# Editing a nanobody against a bacterial JAB domain protein

Our target was a JAB domain-containing protein from bacteria, and the sequence we used may be just one domain of it.

The target sequence: MSFSIRKTLRRIWSPQHKLACSAVLWQELVKDLRARSAGVRESGAFLMGLCEGDVRTIHSYVLYDDLDPKALESGYVHIDGRRMGRLWEICREQKLSVIADIHTHPGEYGQSDTDRKNPMVAVKGHIGLILPDFAARKFSRTNMGIYVYRGSHEWETVGEARNPGFFYIGL

The site was a surface of helices, strands and loops, where acidic and basic side chains mingled with hydrophobic ones. Our binder was a nanobody, numbered here sequentially along its chain rather than by an antibody scheme.

The starting sequence: EVQLVESGGGVVQPGGSLRLSCVASRINFALSFMAWYRQTPGNQRDWLATINIFGGGSYADSVKGRFTVSRDNAKNTVYLQMNSLRPEDTALYYCRDKIRQYWGQGTLVTVSS

In silico complex, binder last:
């Protein structure tokens, strides 16, 4: 009885988001992405965190060009397979998982055909984020792309317009 | 209980140099992305430099060419060499483990004539 009541009350008062990030970490991530894009190239990061039930919480990130110095050279993101091994080593050591990724676009935040066909992590349920204007636009959760991988190059569009509160930034 | 301990701060004249150190404990330092930030009163911490796991450095435009970040994995230490210091470089300087999201307590640098 008491455990059930406490669990029920916690569910009622907790945000019903699926993805979360602290405000401080999010600000640092966006600033890093903007600096790496430099107004001329796409940049991106793997987002590492924990999954508790249906909620993923971002705890850390690894910028693509920190992991693979050639990742941003071709005008689109490419990571050497051996460099992915270093990411897994970091995840194992930190007891975190890659729960999402993020990259920047020159203009708007729609998912391109290349983005859809080349998931950075090809696992059903993986979350892809896209920031417009090389991360230079004033951030708003309504001005970003949020996509959930469904397998076979299929993605579900989520975000504030369709799924208010999907991504919580705070605390 | 990861600890990051900055040192090497002090008072220096404009045009002078300082080398800051940050010793990290209880982490796998070779797999850490280490960064330097600074903060003046009433302002947010500003990113200055990051050293990646390969030893490559990235720099904010405000310090590029004057500051150099480096690491010594055998000593679990990241360094910030600061040359051609200016009065606007006066700040509390912090190191950060970008993977584990830990901050040091800071070391004060004062550049005054």
């Amino acid at each position: 009885m008491s455990f059930s009541i406490r669990k029920t009350l916690r569910r009622i008062w907790s945000p019903q988001h699926k993805l979360a990030c602290s405000a401080v970490l999010w600000q640092e991530l966006v600033k890093d992405l903007r600096a790496r894009s430099a107004g001329v190239r796409e940049s991106g990061a793997f987002l590492m965190g924990l999954c508790e039930g249906d909620v993923r919480t971002i705890h850390s990130y690894v910028l693509y060009d920190d992991l693979d110095p050639k990742a941003l050279e071709s005008g689109y993101v490419h990571i050497d397979g051996r460099r992915m091994g270093r990411l897994w080593e970091i995840c194992r050591e930190q007891k975190l998982s890659v729960i999402a990724d993020i990259h920047t676009h020159p203009g708007e935040y729609g998912q391109s055909d290349t983005d859809r066909k080349n998931p950075m992590v090809a696992v059903k349920g993986h979350i892809g984020l896209i920031l417009p204007d090389f991360a230079a636009r004033k951030f708003s959760r309504t001005n970003m792309g949020i996509y959930v991988y469904r397998g076979s190059h299929e993605w579900e569009t989520v975000g504030e317009a369709r799924n208010p509160g999907f991504f919580y930034i705070g605390l | 209980e990861v600890q990051l301990v900055e040192s090497g701060g002090g008072v220096v004249q404009p045009g002078g140099s300082l080398r800051l150190s940050c010793v990290a404990s209880r982490i796998n330092f070779a797999l850490s992305f280490m960064a330097w930030y600074r903060q003046t009163p009433g302002n947010q911490r500003d990113w200055l430099a990051t050293i990646n796991i390969f030893g490559g450095g990235s720099y904010a435009d405000s310090v590029k060419g004057r500051f150099t970040v480096s690491r010594d994995n055998a000593k679990n230490t990241v360094y910030l060499q600061m040359n051609s210091l200016r009065p606007e470089d006066t700040a509390l300087y912090y190191c950060r483990d970008k993977i584990r999201q830990y901050w040091g307590q800071g070391t004060l640098v004062t550049v005054s004539s």

Every structure and every effect on binding you'll meet came from computation, and none was measured. A script chose the edits and applied each set to the best design so far, which I'll call the baseline.

## 1. S58->Q + I99->F

So here's the deal with S58->Q + I99->F: it was predicted to bind far worse. In CDR3, I99 had nestled against the target's I90 and Q94 while its backbone hydrogen-bonded to the target's S60. In CDR2, S58 had only grazed the target's R36. The variant had no reliable pose, so a crowded aromatic ring at 99 was just one possible explanation.

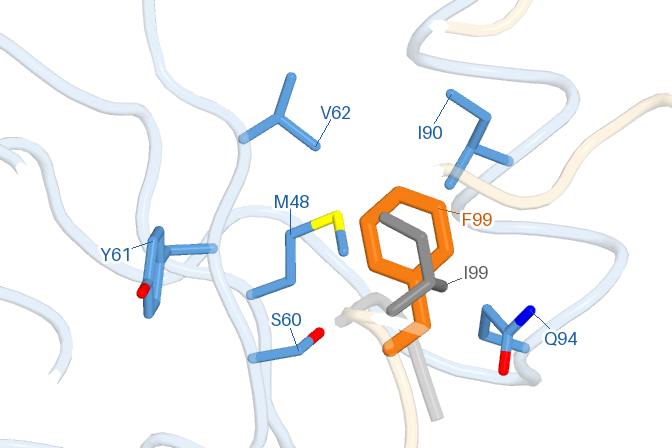
The I99->F edit, with the old side chain gray, the new one orange, and target residues including S60, I90 and Q94 blue. Here and below, any dashes link polar atoms that lie close in one sampled model; the text counts only contacts that most of the models share.

## 2. A30->R + K98->R

Next, A30->R + K98->R: a predicted improvement, and our new baseline. In CDR3, K98 had formed a salt bridge with the target's D32. Arginine, with its broad charged tip, bridged both D32 and D66 and still lay against the target's Y61. In CDR1, A30 had skimmed the target's R86, whereas R30 paired with the target's E89.

Each arginine also sat near a positive target residue, R36 for position 98 and R86 for position 30. Presumably the added bridges outweighed that repulsion, though I can't divide the credit.

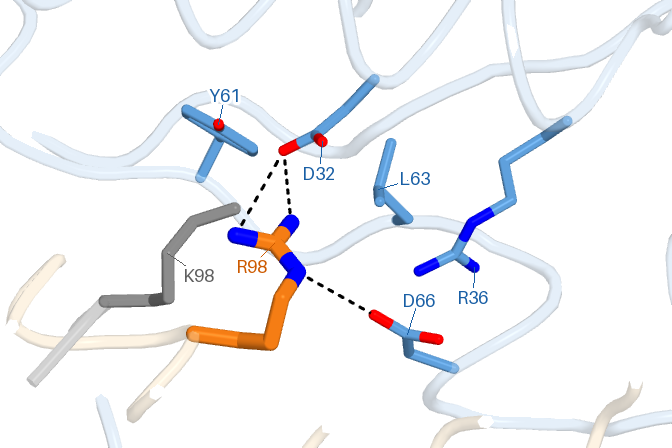
The K98->R edit with the target's D32, R36, Y61 and D66.

## 3. T50->A + S58->D

The T50->A + S58->D change seemed to hurt predicted binding badly. Both positions lay in CDR2, where T50 had hydrogen-bonded to the target's R36 and D66, and S58 to the backbone of the target's D65. Alanine has no hydroxyl to offer, and aspartate brought negative charge toward an acidic patch. Either could explain why no dependable pose emerged.

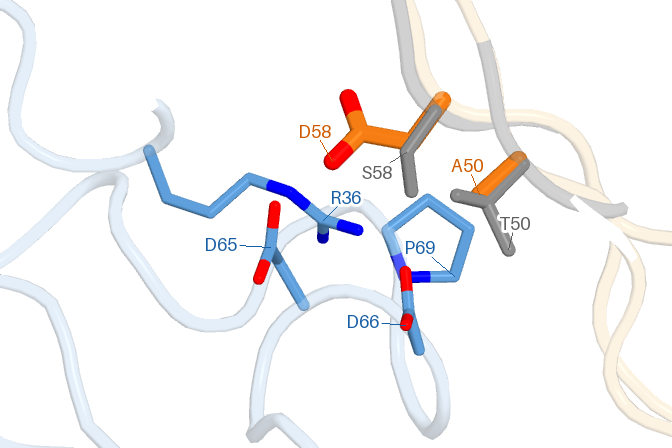
T50->A + S58->D laid onto the earlier design's pose, with the target's R36, D65 and D66.

## 4. N28->G + R96->P

Bottom line on N28->G + R96->P: poorer predicted binding. N28 in CDR1 had hydrogen-bonded to the target's E93, and R96 in CDR3 had bridged the target's E28 and D32. Neither replacement kept a steady contact. The binder's N52 picked up the target's P69, but its R30 and L31 lost the target's E89, and its F33 lost the target's L67. The disturbance apparently spread beyond the edited positions.

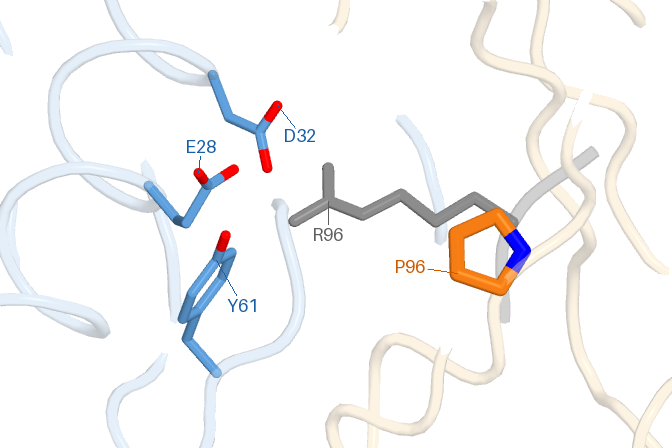
The R96->P edit with the target's E28, D32 and Y61.

## 5. L31->Y + R96->G + R98->H

We evaluated L31->Y + R96->G + R98->H, and the predicted verdict was a heavy loss. The two CDR3 arginines had engaged the target's E28, D32 and D66. Glycine has no side chain, and histidine is shorter and mostly neutral, so those acids probably went unanswered. Tyrosine also added bulk where L31 had met the target's E89 and E93. No trustworthy pose remained to inspect.

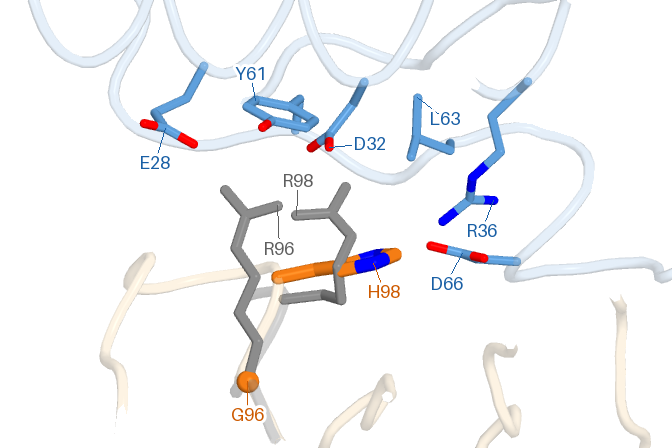
R96->G + R98->H laid onto the earlier design's pose, with the target's E28, D32 and D66.

## 6. T50->P + R98->L

For T50->P + R98->L, we computed much weaker binding. Notice that T50 and R98 had shared a partner, the target's D66. Proline removed the hydrogen-bonding hydroxyl, and leucine removed the charge that had also reached the target's D32. Stripping both partners from one acid plausibly explained why the complex could not be placed with confidence.

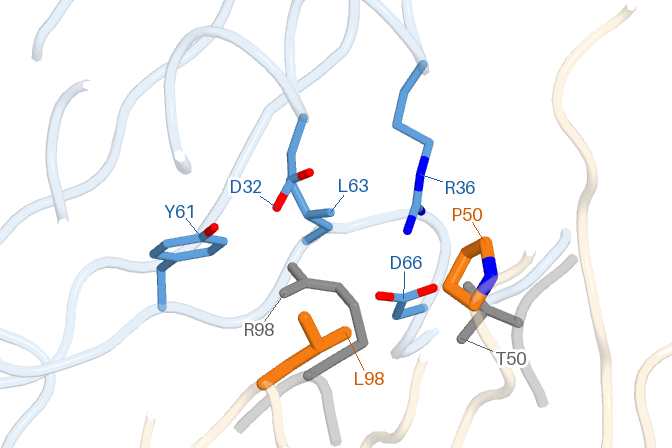
T50->P + R98->L with the target's D32, R36, Y61 and D66.

## 7. F33->S + R96->H

Here's the deal with F33->S + R96->H: it was expected to bind far worse. F33 in CDR1 had spread its ring across the target's V62, D66, L67 and I90, a largely hydrophobic patch that little serine could hardly cover. Histidine was also an unlikely substitute for R96's bridges to the target's E28 and D32. The pose was too uncertain to show which mattered more.

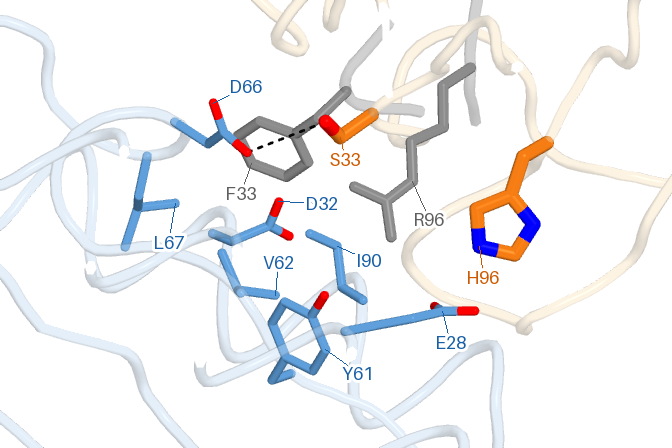
F33->S + R96->H with the target's E28, D32, V62, L67 and I90.

## 8. T50->N + R96->K + I99->V

Next came T50->N + R96->K + I99->V, a predicted step back from the baseline. N50 only brushed the target's R36 and D66, where threonine had made hydrogen bonds. K96 kept the target's E28 but dropped D32. V99 preserved isoleucine's contacts with the target's S60, I90 and Q94, making the other two edits likelier suspects.

Elsewhere, the binder's N52 settled against the target's D66, while its W47 and R98 came away from the target's R36 and Y61, respectively.

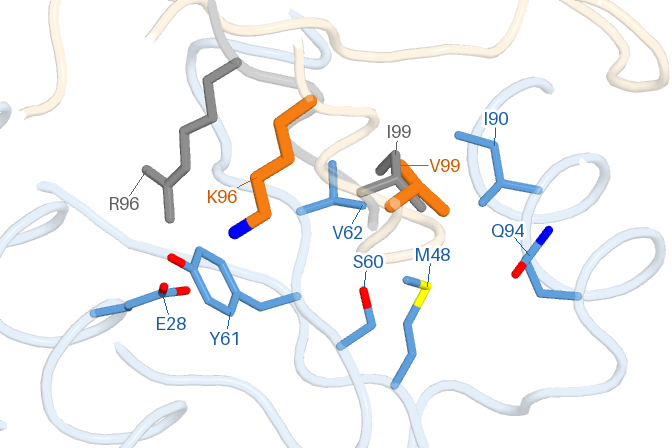
R96->K + I99->V with the target's E28, S60, I90 and Q94.

## 9. R30->G + N52->D + F54->Y

The R30->G + N52->D + F54->Y change appeared to do serious harm to modelled binding. Glycine gave up the bridge to the target's E89. Aspartate placed a negative charge in CDR2, where N52 had grazed the target's D66. Tyrosine added a hydroxyl to a ring that had rested on the target's R82, R83 and R86. Without a credible pose, I couldn't single out a cause.

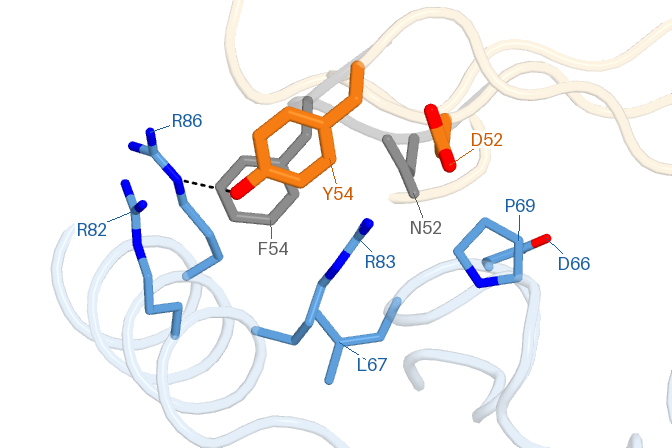
N52->D + F54->Y with the target's D66, R82, R83 and R86.

## 10. T50->A + I99->Y

The bottom line on T50->A + I99->Y was far poorer predicted binding, with no settled pose. Alanine again removed the hydroxyl that had engaged the target's R36 and D66. Position 99 again received a ring, which may have been too large for the space by the target's I90 and Q94. Both ideas fitted earlier variants, but neither was tested alone.

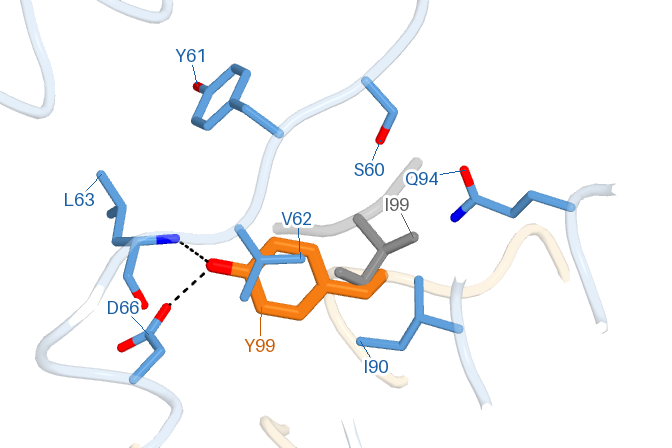
The I99->Y edit with the target's S60, V62, I90 and Q94.

## 11. S58->T + R100->N

For S58->T + R100->N, the computed verdict was a loss. T58 traded serine's hydrogen bond with the target's D65 backbone for one with D66, and leaned on the target's P69. In CDR3, R100 had formed a salt bridge with the target's E93, but the shorter, neutral asparagine just skimmed the target's Q94. That missing bridge looked like the likelier cost.

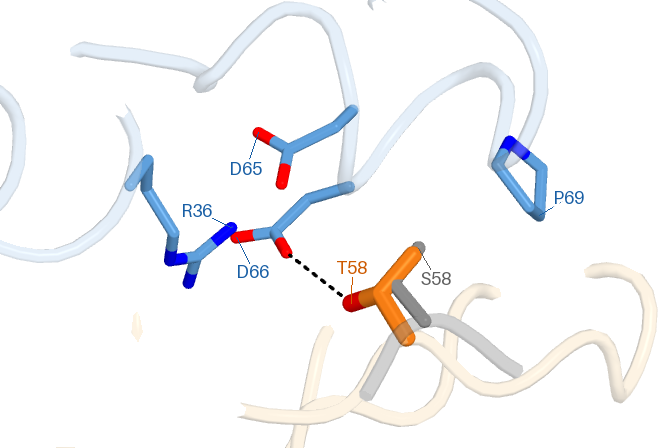
The S58->T edit with the target's D65, D66 and P69.

## 12. F54->L + G57->N + S58->Y

Computed binding for F54->L + G57->N + S58->Y was about unchanged, and we kept the baseline. Position 54 left the target's R82, R83 and R86 for its P69, which G57 had grazed. N57 found no steady partner, and Y58 exchanged the target's D65 backbone for packing on its R36.

The binder's N52 gained a hydrogen bond to the target's D66, its R30 moved clear of the target's R86, and its F33 lost the target's L67 and I90. Gains and losses may simply have cancelled.

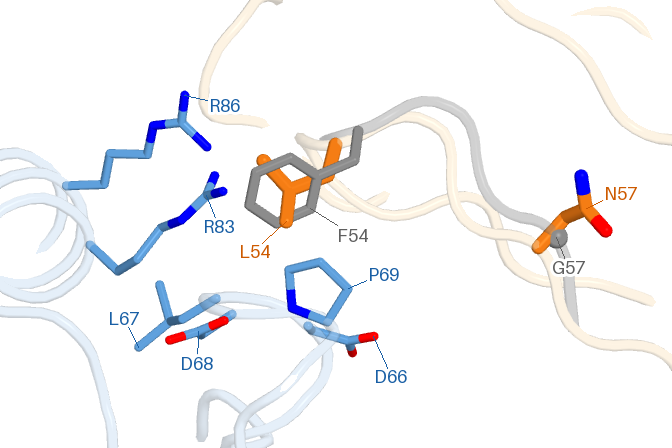
F54->L + G57->N, with the old binder laid onto the new pose, and the target's P69, R83 and R86.

## 13. R30->M + L31->D

So here's the deal with R30->M + L31->D: binding was predicted to be much worse, with no convincing pose. Methionine could not replace R30's salt bridge to the target's E89. Aspartate put a negative charge where L31 had packed against the target's E89 and E93. CDR1 had probably become a poor electrostatic match for that acidic helical surface.

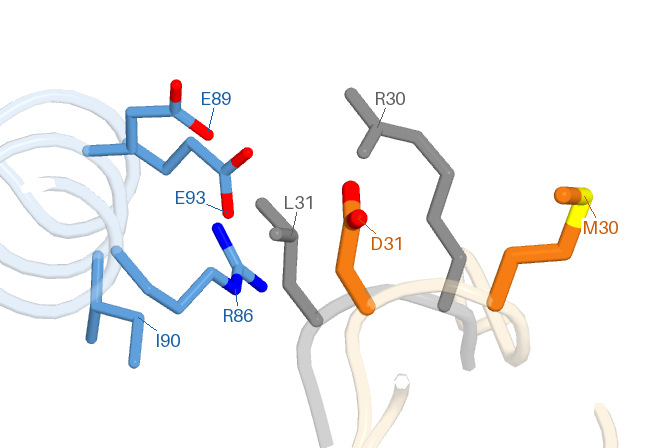
R30->M + L31->D with the target's R86, E89, I90 and E93.

## 14. L31->N + I53->Q + S58->Y

Then L31->N + I53->Q + S58->Y gave a large predicted regression, and its pose was unresolved. L31 had rested on the target's E89 and E93, and I53 in CDR2 on the target's R86. Charged side chains have greasy stems, which polar amides may cover less well. Y58 displaced the hydroxyl bonded to the target's D65, but it had been tolerated in variant 12, so I suspected the other two edits.

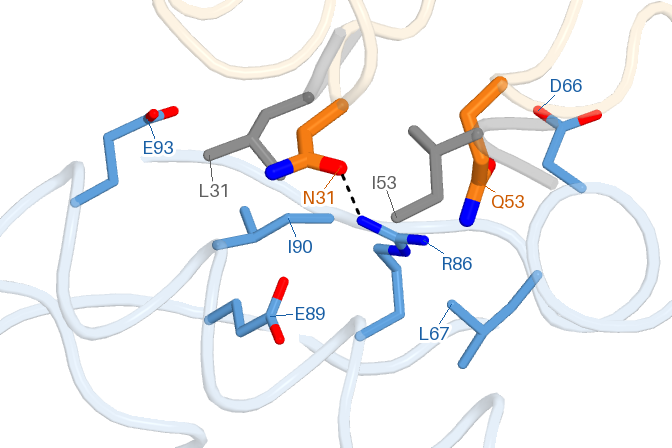
L31->N + I53->Q with the target's R86, E89, I90 and E93.

## 15. G56->E + S58->T

The G56->E + S58->T change seemed to help predicted binding greatly, and it became the baseline. G56 in CDR2 had made no steady contact. Glutamate reached out to pack on the target's P69 and form a salt bridge with the target's R83. T58 kept serine's hydrogen bond to the target's D65 backbone. The new bridge was the most natural explanation, although threonine may have contributed.

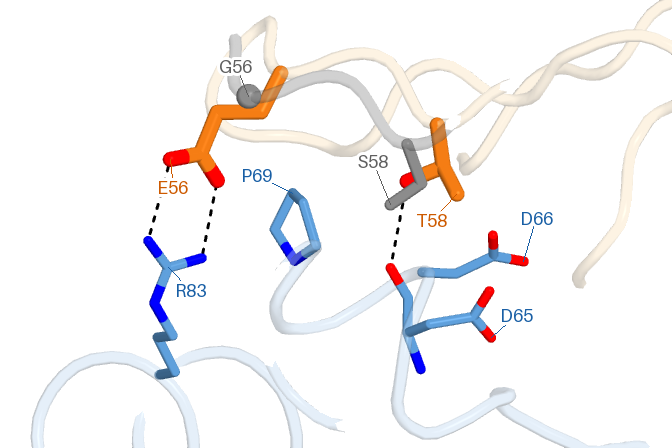
G56->E + S58->T with the target's D65, D66, P69 and R83.

## 16. S32->A + G55->S + Q101->L

Bottom line on S32->A + G55->S + Q101->L: improved predicted binding, so we carried these edits forward. Position 32 in CDR1 and position 55 in CDR2 had no steady target contact before or after. In CDR3, Q101 had packed on the target's L25, while leucine only lightly touched the target's L25, H59 and S60. The contacts didn't explain this gain.

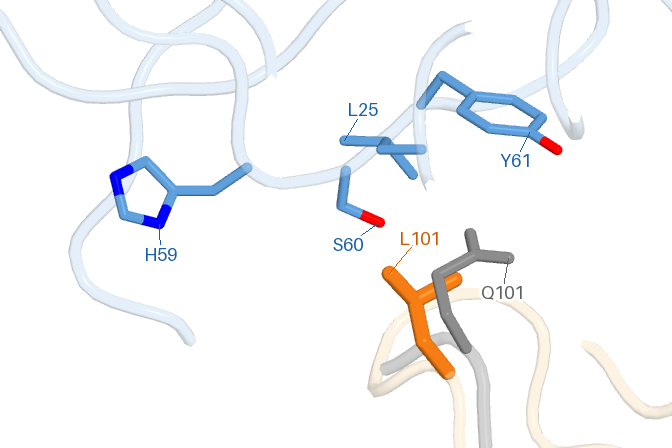
The Q101->L edit with the target's L25, H59, S60 and Y61.

## What this target wants

The best design came from variant 16 and carried A30->R + S32->A + G55->S + G56->E + S58->T + K98->R + Q101->L. It was predicted to bind far better than the start, with a confidently modelled interface.

The final sequence: EVQLVESGGGVVQPGGSLRLSCVASRINFRLAFMAWYRQTPGNQRDWLATINIFSEGTYADSVKGRFTVSRDNAKNTVYLQMNSLRPEDTALYYCRDRIRLYWGQGTLVTVSS

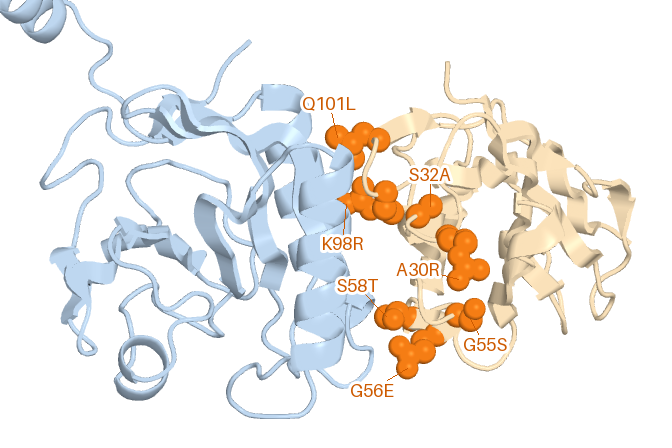
The whole final complex, with the target pale blue, the binder pale orange, and side chains that differ from the start as orange spheres.

So what did the predictions favor? Edits always came in groups, so take these as inferences. First came matched charge: arginines at binder positions 96, 98 and 100 facing the target's E28, D32 and E93, and glutamate at 56 facing its R83. In the final model, the framework's D46 also paired with the target's K31. The binder's R30 no longer showed its bridge, leaving its role uncertain.

Second came well-fitted hydrophobic side chains. The binder's F33 covered the target's V62, L67 and I90, its L31 and I53 rested on helical side chains, and its I99 tucked against the target's M48, I90 and Q94.

Third came compact hydrogen-bonding residues: threonine at 50 for the target's R36 and D66, threonine or serine at 58 for its D65 backbone, and asparagine at 28 for its E93. Positions 54 and 58 showed some room for variation.

The predictions argued against replacing the CDR3 arginines or T50, shrinking F33, putting a ring at 99, making 31 or 53 polar, or pointing acids at the target's acids.